The target was serine O-acetyltransferase from Micrococcales.

Target sequence: MSEPRFSPTSARPRSLVTFIFQDQCETGAPPSSLLKALVRSVFSVRHTAVTLFRLAQAIGPCAPPLASLLKQFNHVVTGADLAWRCKVGPGLVLHHPTGVVWGPGIILGARCRVQQGVTIGGKGGSDEDGSPRIGANVILGAGSRVLGAIEIGDDCIVGANAVVLSDVPSGRTAVGIPARVLNPRASEGV

Starting nanobody, numbered sequentially along the chain: QVQLVETGGGLVQAGGSLRLSCVASGGTSSILTMGWFRQAPGKERDFVAGIYIKDGDAYYQDSVKGRFTISRDNAKNTVYLQMNSLKPEDTAVYYCKAIVITSSSGTGYAAVWGRGTLVTVSS

Modelled complex:
């Protein structure tokens, strides 16, 4: 399986401002200006968490210790512990940032929706285990765990509290502990 | 509640083309993605193609890339699957699927399926 796909525009670098706009337009009307986007980032904790994450990513290559301090600040003020050394596509939504944790090296595609208490990371203390690669349009249900060098395809749903330790093919739903890929049936809720 | 109705299936010779349509009704503003799965006799439903409704970004199973094209017409709440260069292996019941938001907070999600449309590709 190749790297998870970002949006058609993700093959080129994006500015911080572009990310902020694309992230915010997934939960409501697009912000009409940078000032409006920044106001939302101050007054809505889910936007705070994402904006601080994007800022940490923007400064990380030039000032890694400062990016790490910004990650720590984000953790303290929003409850989201988001490593900045990773790849996360545009249109990121953290519905409730409390308890969201992801480690370095993860890949998260465009338009992913991550609920509270979600963990994305390697299985253990060895970098040899690798990190999850998650496609576009994936919904990660509250409290779910996505662990290890696994691939989750585009358009997947991970159920609340699921522990995903194996690959999930595109368009499928994974639930349970350990997670199992459900057979498609009429109306699959999570 | 969102409902999906597929049309456009039928019999076609290998190398031919068909266009499937999936019309969504009921609460269509809650739809995030739509897509197509197929189920051959004796097999599980497999992903074919999907599209993000808001921006039209499309994604495909490797086996159909270059032959199938998914597109949308948001004014008609319809998603199309144009299937070209059809092979006997493409014979299956094709199902439309949507992922919908089920709660006002935006944190509930469900998959909704259509009843399916049969595509038969003869050699």

Every structure and every change in binding described here was predicted by computation, and none was measured.

## Mutant 1: Y52A/Y59M

Both substitutions fell in the binder's CDR2. Tyr52 had hydrogen-bonded to target Glu26 and leaned on Arg111, while Tyr59 had hydrogen-bonded to target Asn137 and rested against Asp154 and Asp155.

Once Y52A/Y59M was introduced, the nanobody became a far weaker binder in the prediction, and the starting design remained the incumbent. The mutant could not be placed reliably. Losing both rings and their hydroxyls probably cost too much, though neither substitution could be blamed individually.

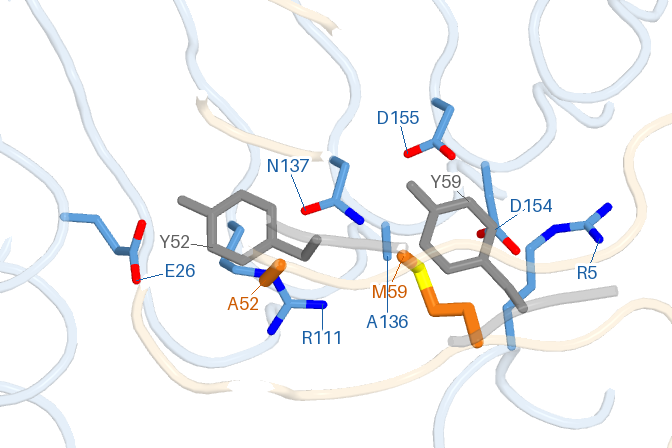
Y52A/Y59M near target Glu26, Arg111, Asn137 and Asp155, with old side chains in gray, new ones in orange and target residues in blue. Here and below, any dashes link polar atoms that lie close in one sampled model; only those that persist from model to model count as bonds in the text.

## Mutant 2: Y59R

This time only binder Tyr59 changed, the ring that lay against target Asn137, Asp154 and Asp155.

The binder bearing Y59R was predicted to stick better than the incumbent, and replaced it. Arg59 gave up the Asn137 hydrogen bond but stayed against Asp154 and formed a salt bridge with Asp155. Pairing with this acidic patch apparently outweighed the nearby positive charge of target Arg111.

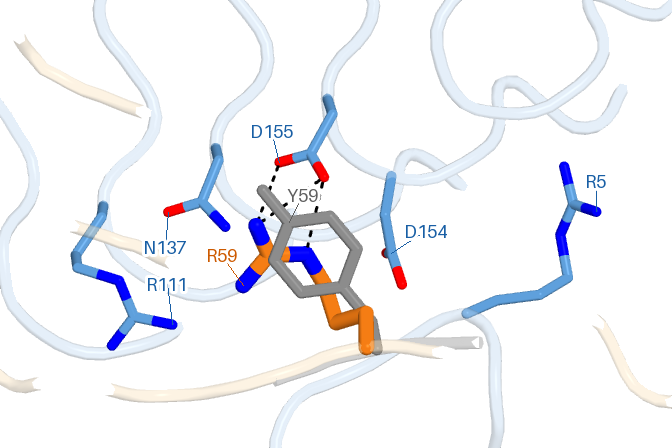
Y59R with target Arg111, Asn137, Asp154 and Asp155.

## Mutant 3: T107R

In CDR3, binder Thr107 had rested on target His95 and hydrogen-bonded through its backbone to Gln115.

The modeled complex suggested that T107R left binding about unchanged, so the incumbent stayed. Arg107 only grazed Gln115. The threonine's contacts seemed to be worth little here, and the arginine found nothing to add.

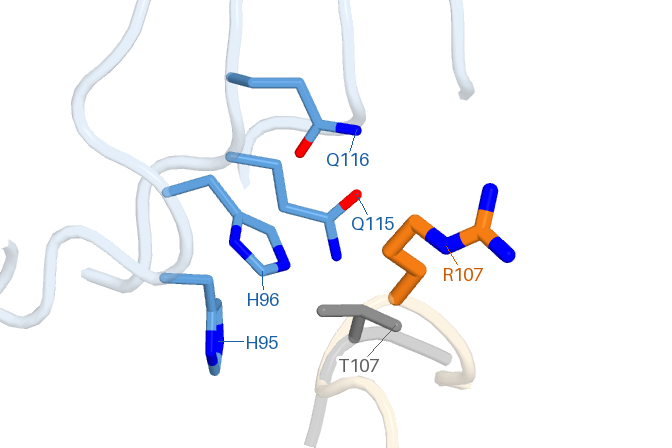
T107R with target His95, His96 and Gln115.

## Mutant 4: Y109E

Binder Tyr109, also in CDR3, had hydrogen-bonded to target His95 and lain against Arg113 and Ile139.

The Y109E mutant's affinity was estimated to be far lower than the incumbent's, and it was dropped. No dependable binding mode emerged. A glutamate could in principle pair with Arg113, but in this sequence it apparently could not make up for the ring.

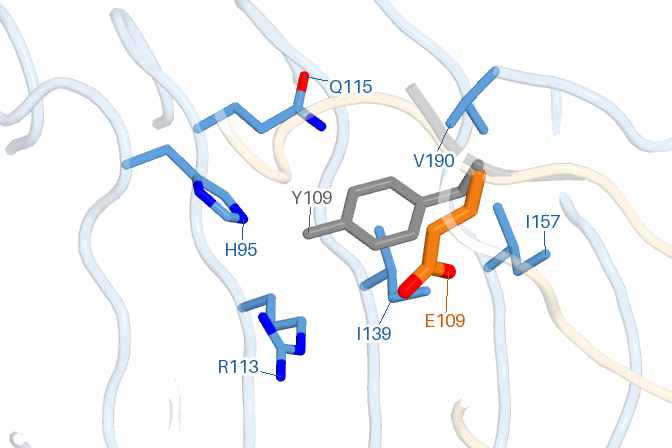
Y109E laid onto the earlier design's pose, with target His95, Arg113 and Ile139.

## Mutant 5: I99Y

Binder Ile99 in CDR3 had made a hydrophobic contact with target Ile157.

Following I99Y, the complex was predicted to be much less stable, so isoleucine was kept. Tyr99 still touched Ile157 and even hydrogen-bonded to the backbone of target Asp155, but binder Tyr109 lost its bond to target His95. The larger ring may have disturbed the rest of the loop.

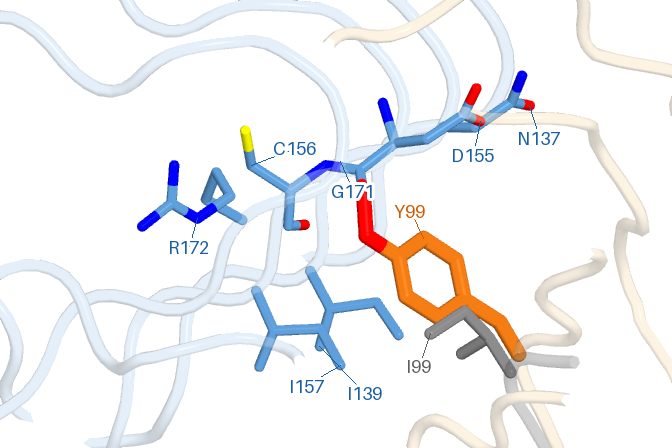
I99Y with target Ile139, Asp155 and Ile157.

## Mutant 6: T33G/K97R

Binder Thr33 in CDR1 had sat against target Asn137, and Lys97 in CDR3 had hydrogen-bonded to the backbone of target Gly171.

With T33G/K97R introduced, the nanobody became a weaker binder in the model, and the incumbent held. Arg97 bonded to the backbones of both Gly171 and target Asp155, while Gly33 made no lasting contact. The missing threonine, or a floppier CDR1, was the likelier cost, although the pair was not separated.

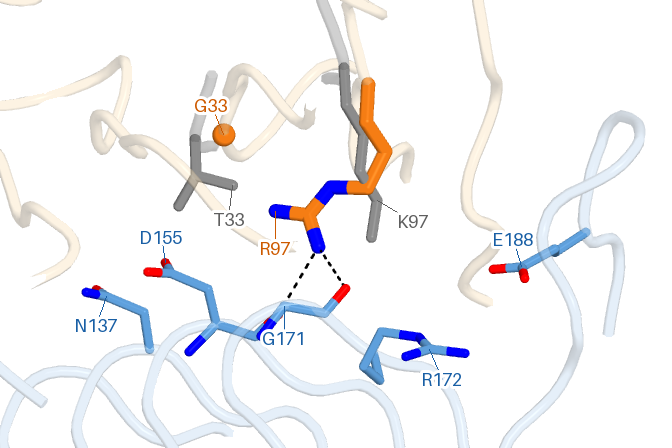
T33G/K97R with target Asn137, Asp155 and Gly171.

## Mutant 7: R59S/I99F

Binder Arg59 had supplied the salt bridge to target Asp155, and Ile99 had touched target Ile157.

The binder bearing R59S/I99F was expected to stick far worse than the incumbent, and was set aside. Its position on the target was uncertain. Serine removed a useful charge, and phenylalanine put a ring where tyrosine had fared badly, so either could have been responsible.

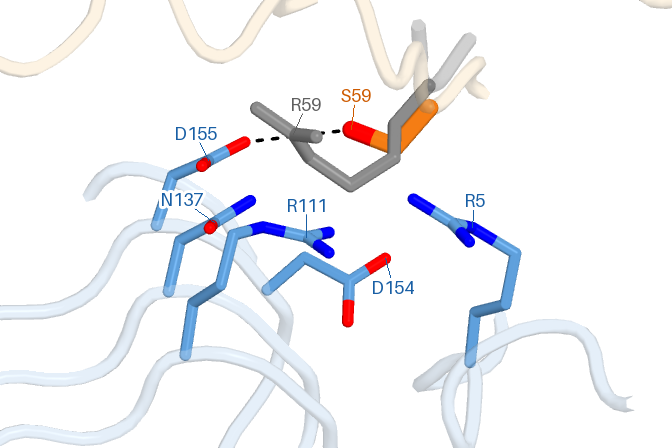
The R59S substitution with target Arg111, Asp154 and Asp155.

## Mutant 8: Y109W/A110S

Binder Tyr109 had engaged target His95, Arg113 and Ile139, whereas its neighbor Ala110 had no consistent partner.

The modeled complex suggested that Y109W/A110S loosened binding, and neither substitution was kept. Trp109 lay against target Ile157 instead of the tyrosine's partners, and Ser110 just brushed target Val190. The bulkier ring probably did not suit the site beside His95.

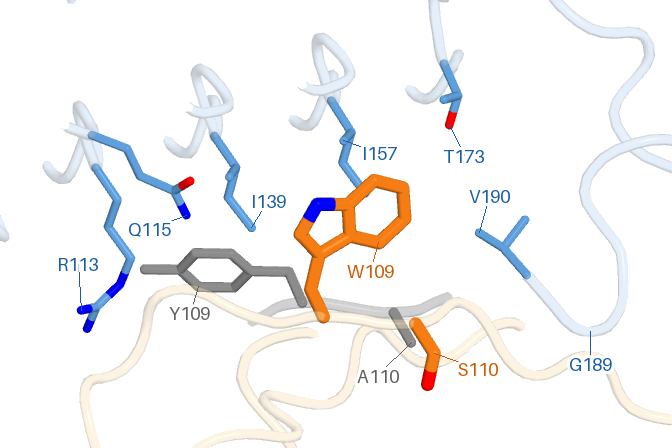
Y109W/A110S with target Arg113, Ile139, Ile157 and Val190.

## Mutant 9: L32Y/R59Y

Binder Leu32 in CDR1 had leaned on target Arg113. Arg59, paired with target Asp155, went back to its original tyrosine.

The L32Y/R59Y mutant's affinity was estimated to be lower than the incumbent's, so it went no further. Tyr32 hydrogen-bonded to the backbone of target Arg111 and touched Arg113, Asn137 and Ile139, while Tyr59 regained its bond to Asn137. However, the Asp155 salt bridge was gone, and binder Tyr109 moved from target His95 and Arg113 to Ile157. Undoing Y59R likely explained some of the loss, and Tyr32 may also have crowded Tyr109.

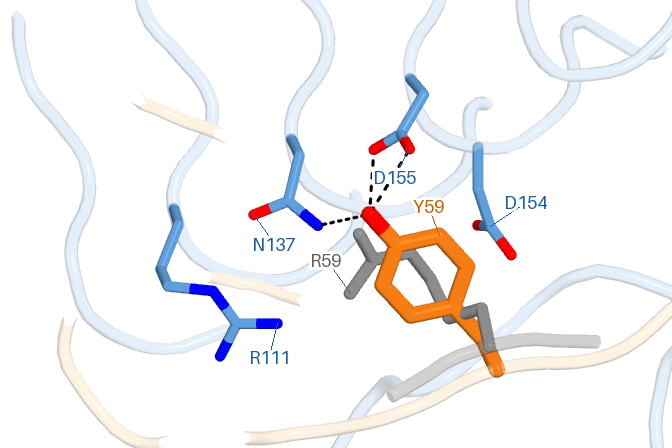
The R59Y substitution with target Arg111, Asn137, Asp154 and Asp155.

## Mutant 10: D55H

Binder Asp55 in CDR2 had formed a salt bridge with target Arg111.

Following D55H, the complex was computed to be less stable, and aspartate stayed. His55 hydrogen-bonded to target Glu26, and binder Lys54 reached the backbone of target Gly28. These gains apparently did not repay the lost charge pair, especially as binder Asp57 now lay near the like-charged target Glu3.

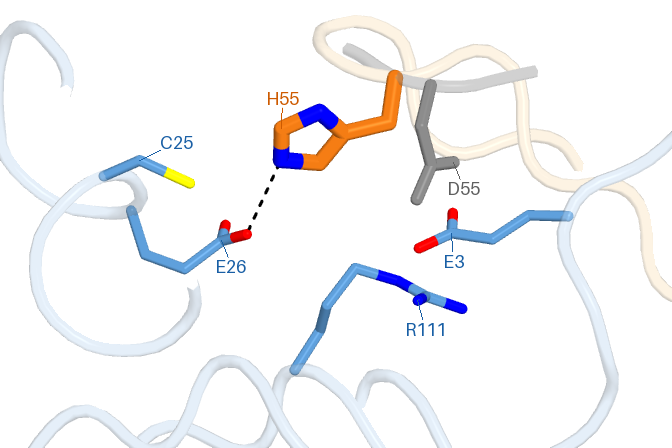
D55H with target Glu3, Glu26 and Arg111.

## Mutant 11: K97R/A110K

Binder Lys97 had hydrogen-bonded to the backbone of target Gly171, and Ala110 had made no regular contact.

Once K97R/A110K was introduced, the nanobody became a tighter binder in the prediction, and the new incumbent. Arg97 kept the Gly171 bond, Lys110 skimmed target Glu188 and Gly189, and binder framework residue Phe47 gained contact with target Asp155. Extra positive charge near acidic residues may have helped, but these modest changes did not reveal which substitution mattered.

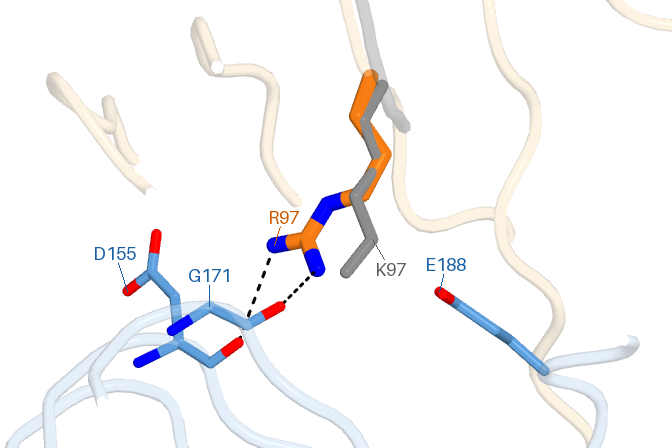
The K97R substitution with target Asp155, Gly171 and Glu188.

## Mutant 12: Y109L

Binder Tyr109 still hydrogen-bonded to target His95 and lay against Arg113 and Ile139, and its backbone now bonded to that of target Val190.

The binder bearing Y109L was predicted to stick far worse than the incumbent, and was discarded. The model settled on no convincing arrangement. Leucine cannot hydrogen-bond through its side chain, so hydrophobic bulk alone seemed insufficient here.

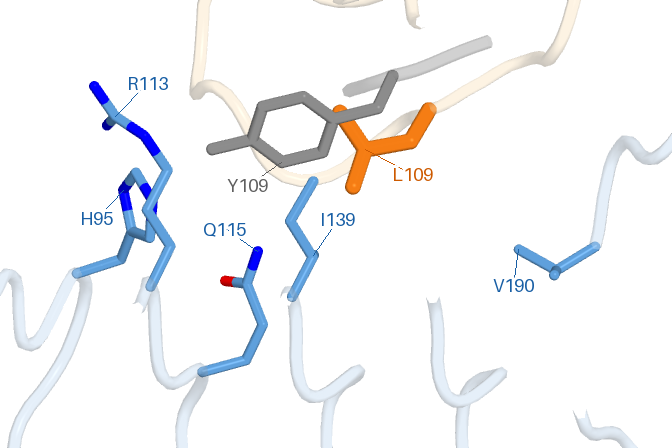
Y109L with target His95, Arg113, Ile139 and Val190.

## Mutant 13: T107R/Y109E

Two substitutions tried separately were now combined. Binder Thr107 had contacted target His95 and Gln115, and Tyr109 had contacted target His95, Arg113, Ile139 and Val190.

The modeled complex suggested that T107R/Y109E tightened binding, and this mutant became the incumbent. Glu109 preserved the His95 hydrogen bond and the Ile139 contact, and added a salt bridge to Arg113. Arg107 lay along target His96 and Arg46, despite the latter's like charge, and hydrogen-bonded to the backbone of His95 while retaining the Gln115 bond. Elsewhere, binder Lys54 formed a salt bridge with target Glu26, and framework Glu44 met target Asn183.

Neither substitution had helped alone. Arg107 may have anchored the loop so that Glu109 could reach its partners, but K97R/A110K had arrived in the meantime and could also have contributed.

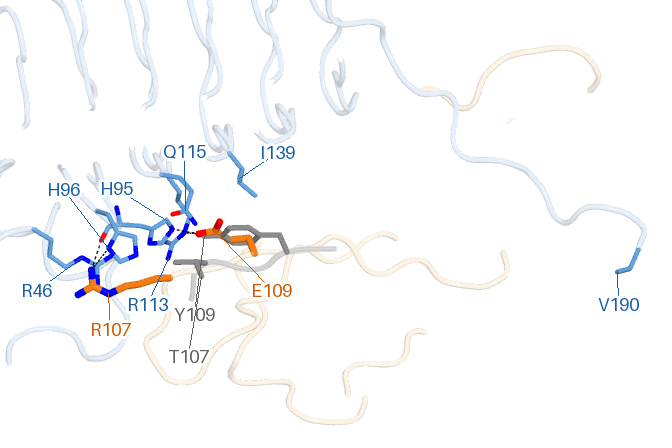
T107R/Y109E with target Arg46, His95, His96, Arg113 and Gln115.

## Mutant 14: R97S

In the incumbent, binder Arg97 hydrogen-bonded to the backbones of target Asp155 and Gly171.

The R97S mutant's affinity was estimated to be far lower than the incumbent's, so arginine remained. No trustworthy pose was found. Serine was presumably too short to reach backbone carbonyls that a long, basic side chain could serve.

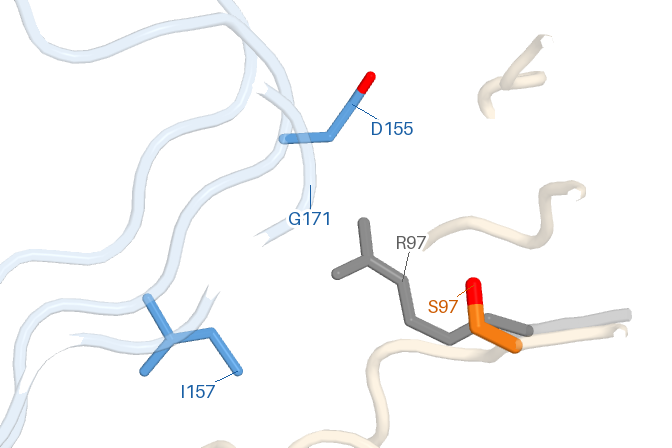
R97S with target Asp155, Ile157 and Gly171.

## Mutant 15: M34V

Binder Met34 in CDR1 had made no persistent contact with the target.

Following M34V, the complex was predicted to be more stable, and the mutant took over as incumbent. Val34 made no persistent contact either, so the interface did not explain the gain. This position usually points into a nanobody's core, where valine might have altered the support for the loops.

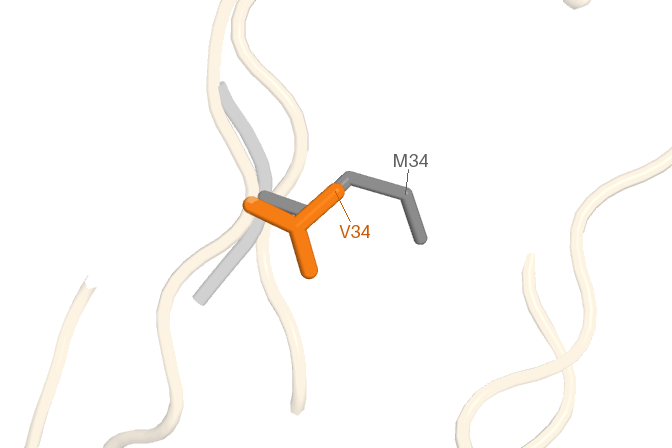
M34V, with no target residue close enough to be drawn.

## Mutant 16: I101E

Binder Ile101 in CDR3 had only a glancing contact with target Arg113.

With I101E introduced, the nanobody became a much weaker binder in the model, and the incumbent stood. The mutant could not be docked with any certainty. So light a contact hardly explained the loss, and the isoleucine may instead have helped shape CDR3.

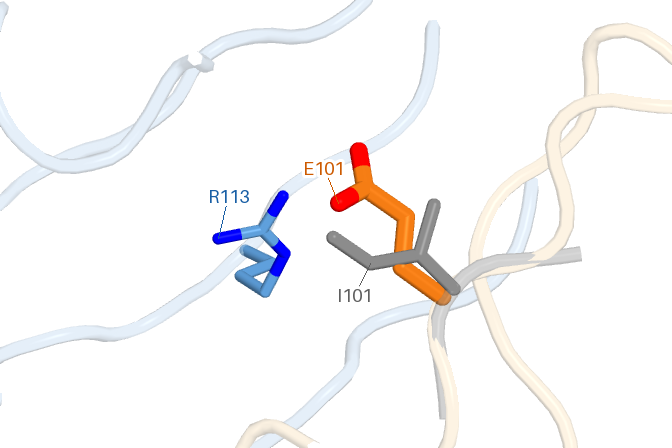
I101E laid onto the earlier design's pose, with target Arg113.

## Mutant 17: I101E/A111Q

Here binder Ile101, at the edge of target Arg113, changed together with Ala111, which had lightly touched target Ile157.

The binder bearing I101E/A111Q was expected to stick far worse than the incumbent, and was not kept. Glu101 did form a salt bridge with Arg113 and a hydrogen bond to the backbone of target Gly28, while Gln111 pressed against Ile157. But the binder shifted, and its Arg97 lost the bond to target Gly171. The new contacts seemed to come at the expense of the established fit.

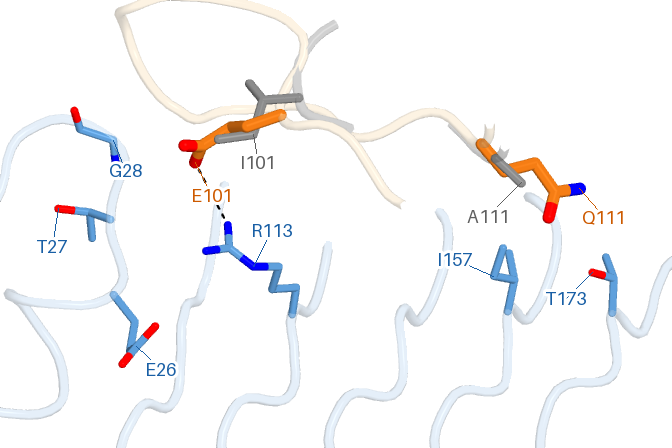
I101E/A111Q with target Gly28, Arg113 and Ile157.

## Mutant 18: I101E/S105T

Binder Ile101, which grazed target Arg113, was now replaced along with Ser105, which grazed target Arg46.

The modeled complex suggested that I101E/S105T greatly loosened binding, leaving the incumbent in place. The binding mode was again unresolved. Since I101E had done comparable harm alone, it probably accounted for the result, and the conservative S105T offered no rescue.

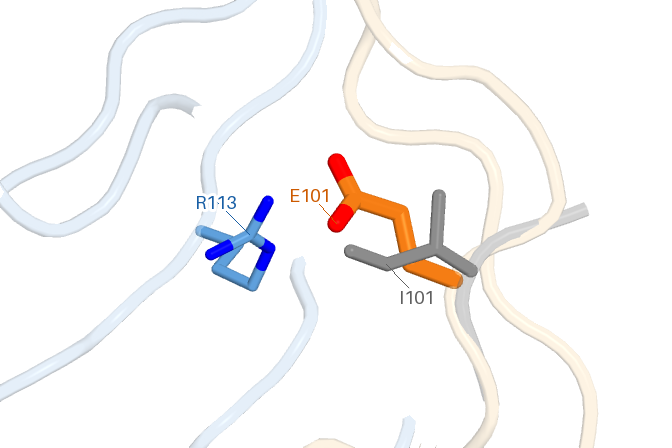
The I101E substitution laid onto the earlier design's pose, with target Arg113.

## The final design and what the target wanted

The best design overall was mutant 15, carrying M34V/Y59R/K97R/T107R/Y109E/A110K. It had a confidently modeled interface and was predicted to bind far better than the starting nanobody.

Final sequence: QVQLVETGGGLVQAGGSLRLSCVASGGTSSILTVGWFRQAPGKERDFVAGIYIKDGDARYQDSVKGRFTISRDNAKNTVYLQMNSLKPEDTAVYYCRAIVITSSSGRGEKAVWGRGTLVTVSS

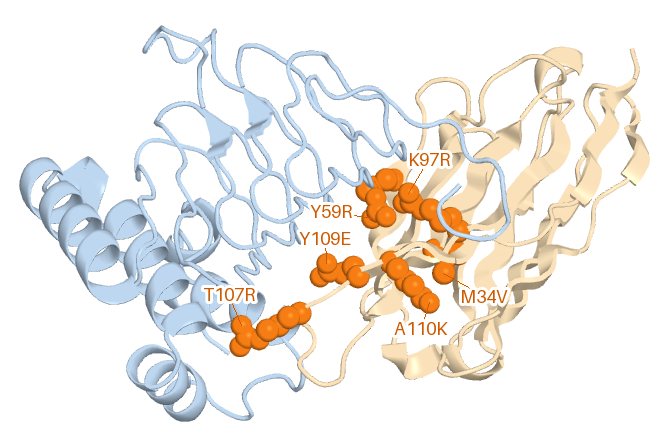
The whole final complex, with the target in pale blue, the binder in pale orange and side chains that differ from the start as orange spheres.

The predictions favored long, basic side chains facing the target's loops around Asp155 and Gly171: arginine at binder position 59 for the salt bridge, and arginine at 97 for backbone hydrogen bonds. Around target His95 and Arg113, they favored a hydrogen-bonding side chain at binder position 109. Tyrosine served, and glutamate was favored only alongside Arg107, in a binder already carrying Arg97 and Lys110. Compact, aliphatic Ile99 suited target Ile139 and Ile157, and Val34 helped without touching the target.

The favored design also kept its CDR2 contacts, with Tyr52 and Lys54 at target Glu26 and acidic Asp57 at target Arg111. Binder Leu32 and Thr33 rested on target Arg113 and Asn137. Framework residues Phe37, Glu44, Arg45, Phe47 and Trp113 covered target residues from Ser170 to Val190, though none was varied.

In the binder, the predictions argued against serine at 97, an aromatic ring at 99, glutamate at 101, leucine and probably tryptophan at 109, and histidine in place of Asp55. New contacts were favored when the existing fit survived, and generally not when they displaced the bonds to target His95 or Gly171.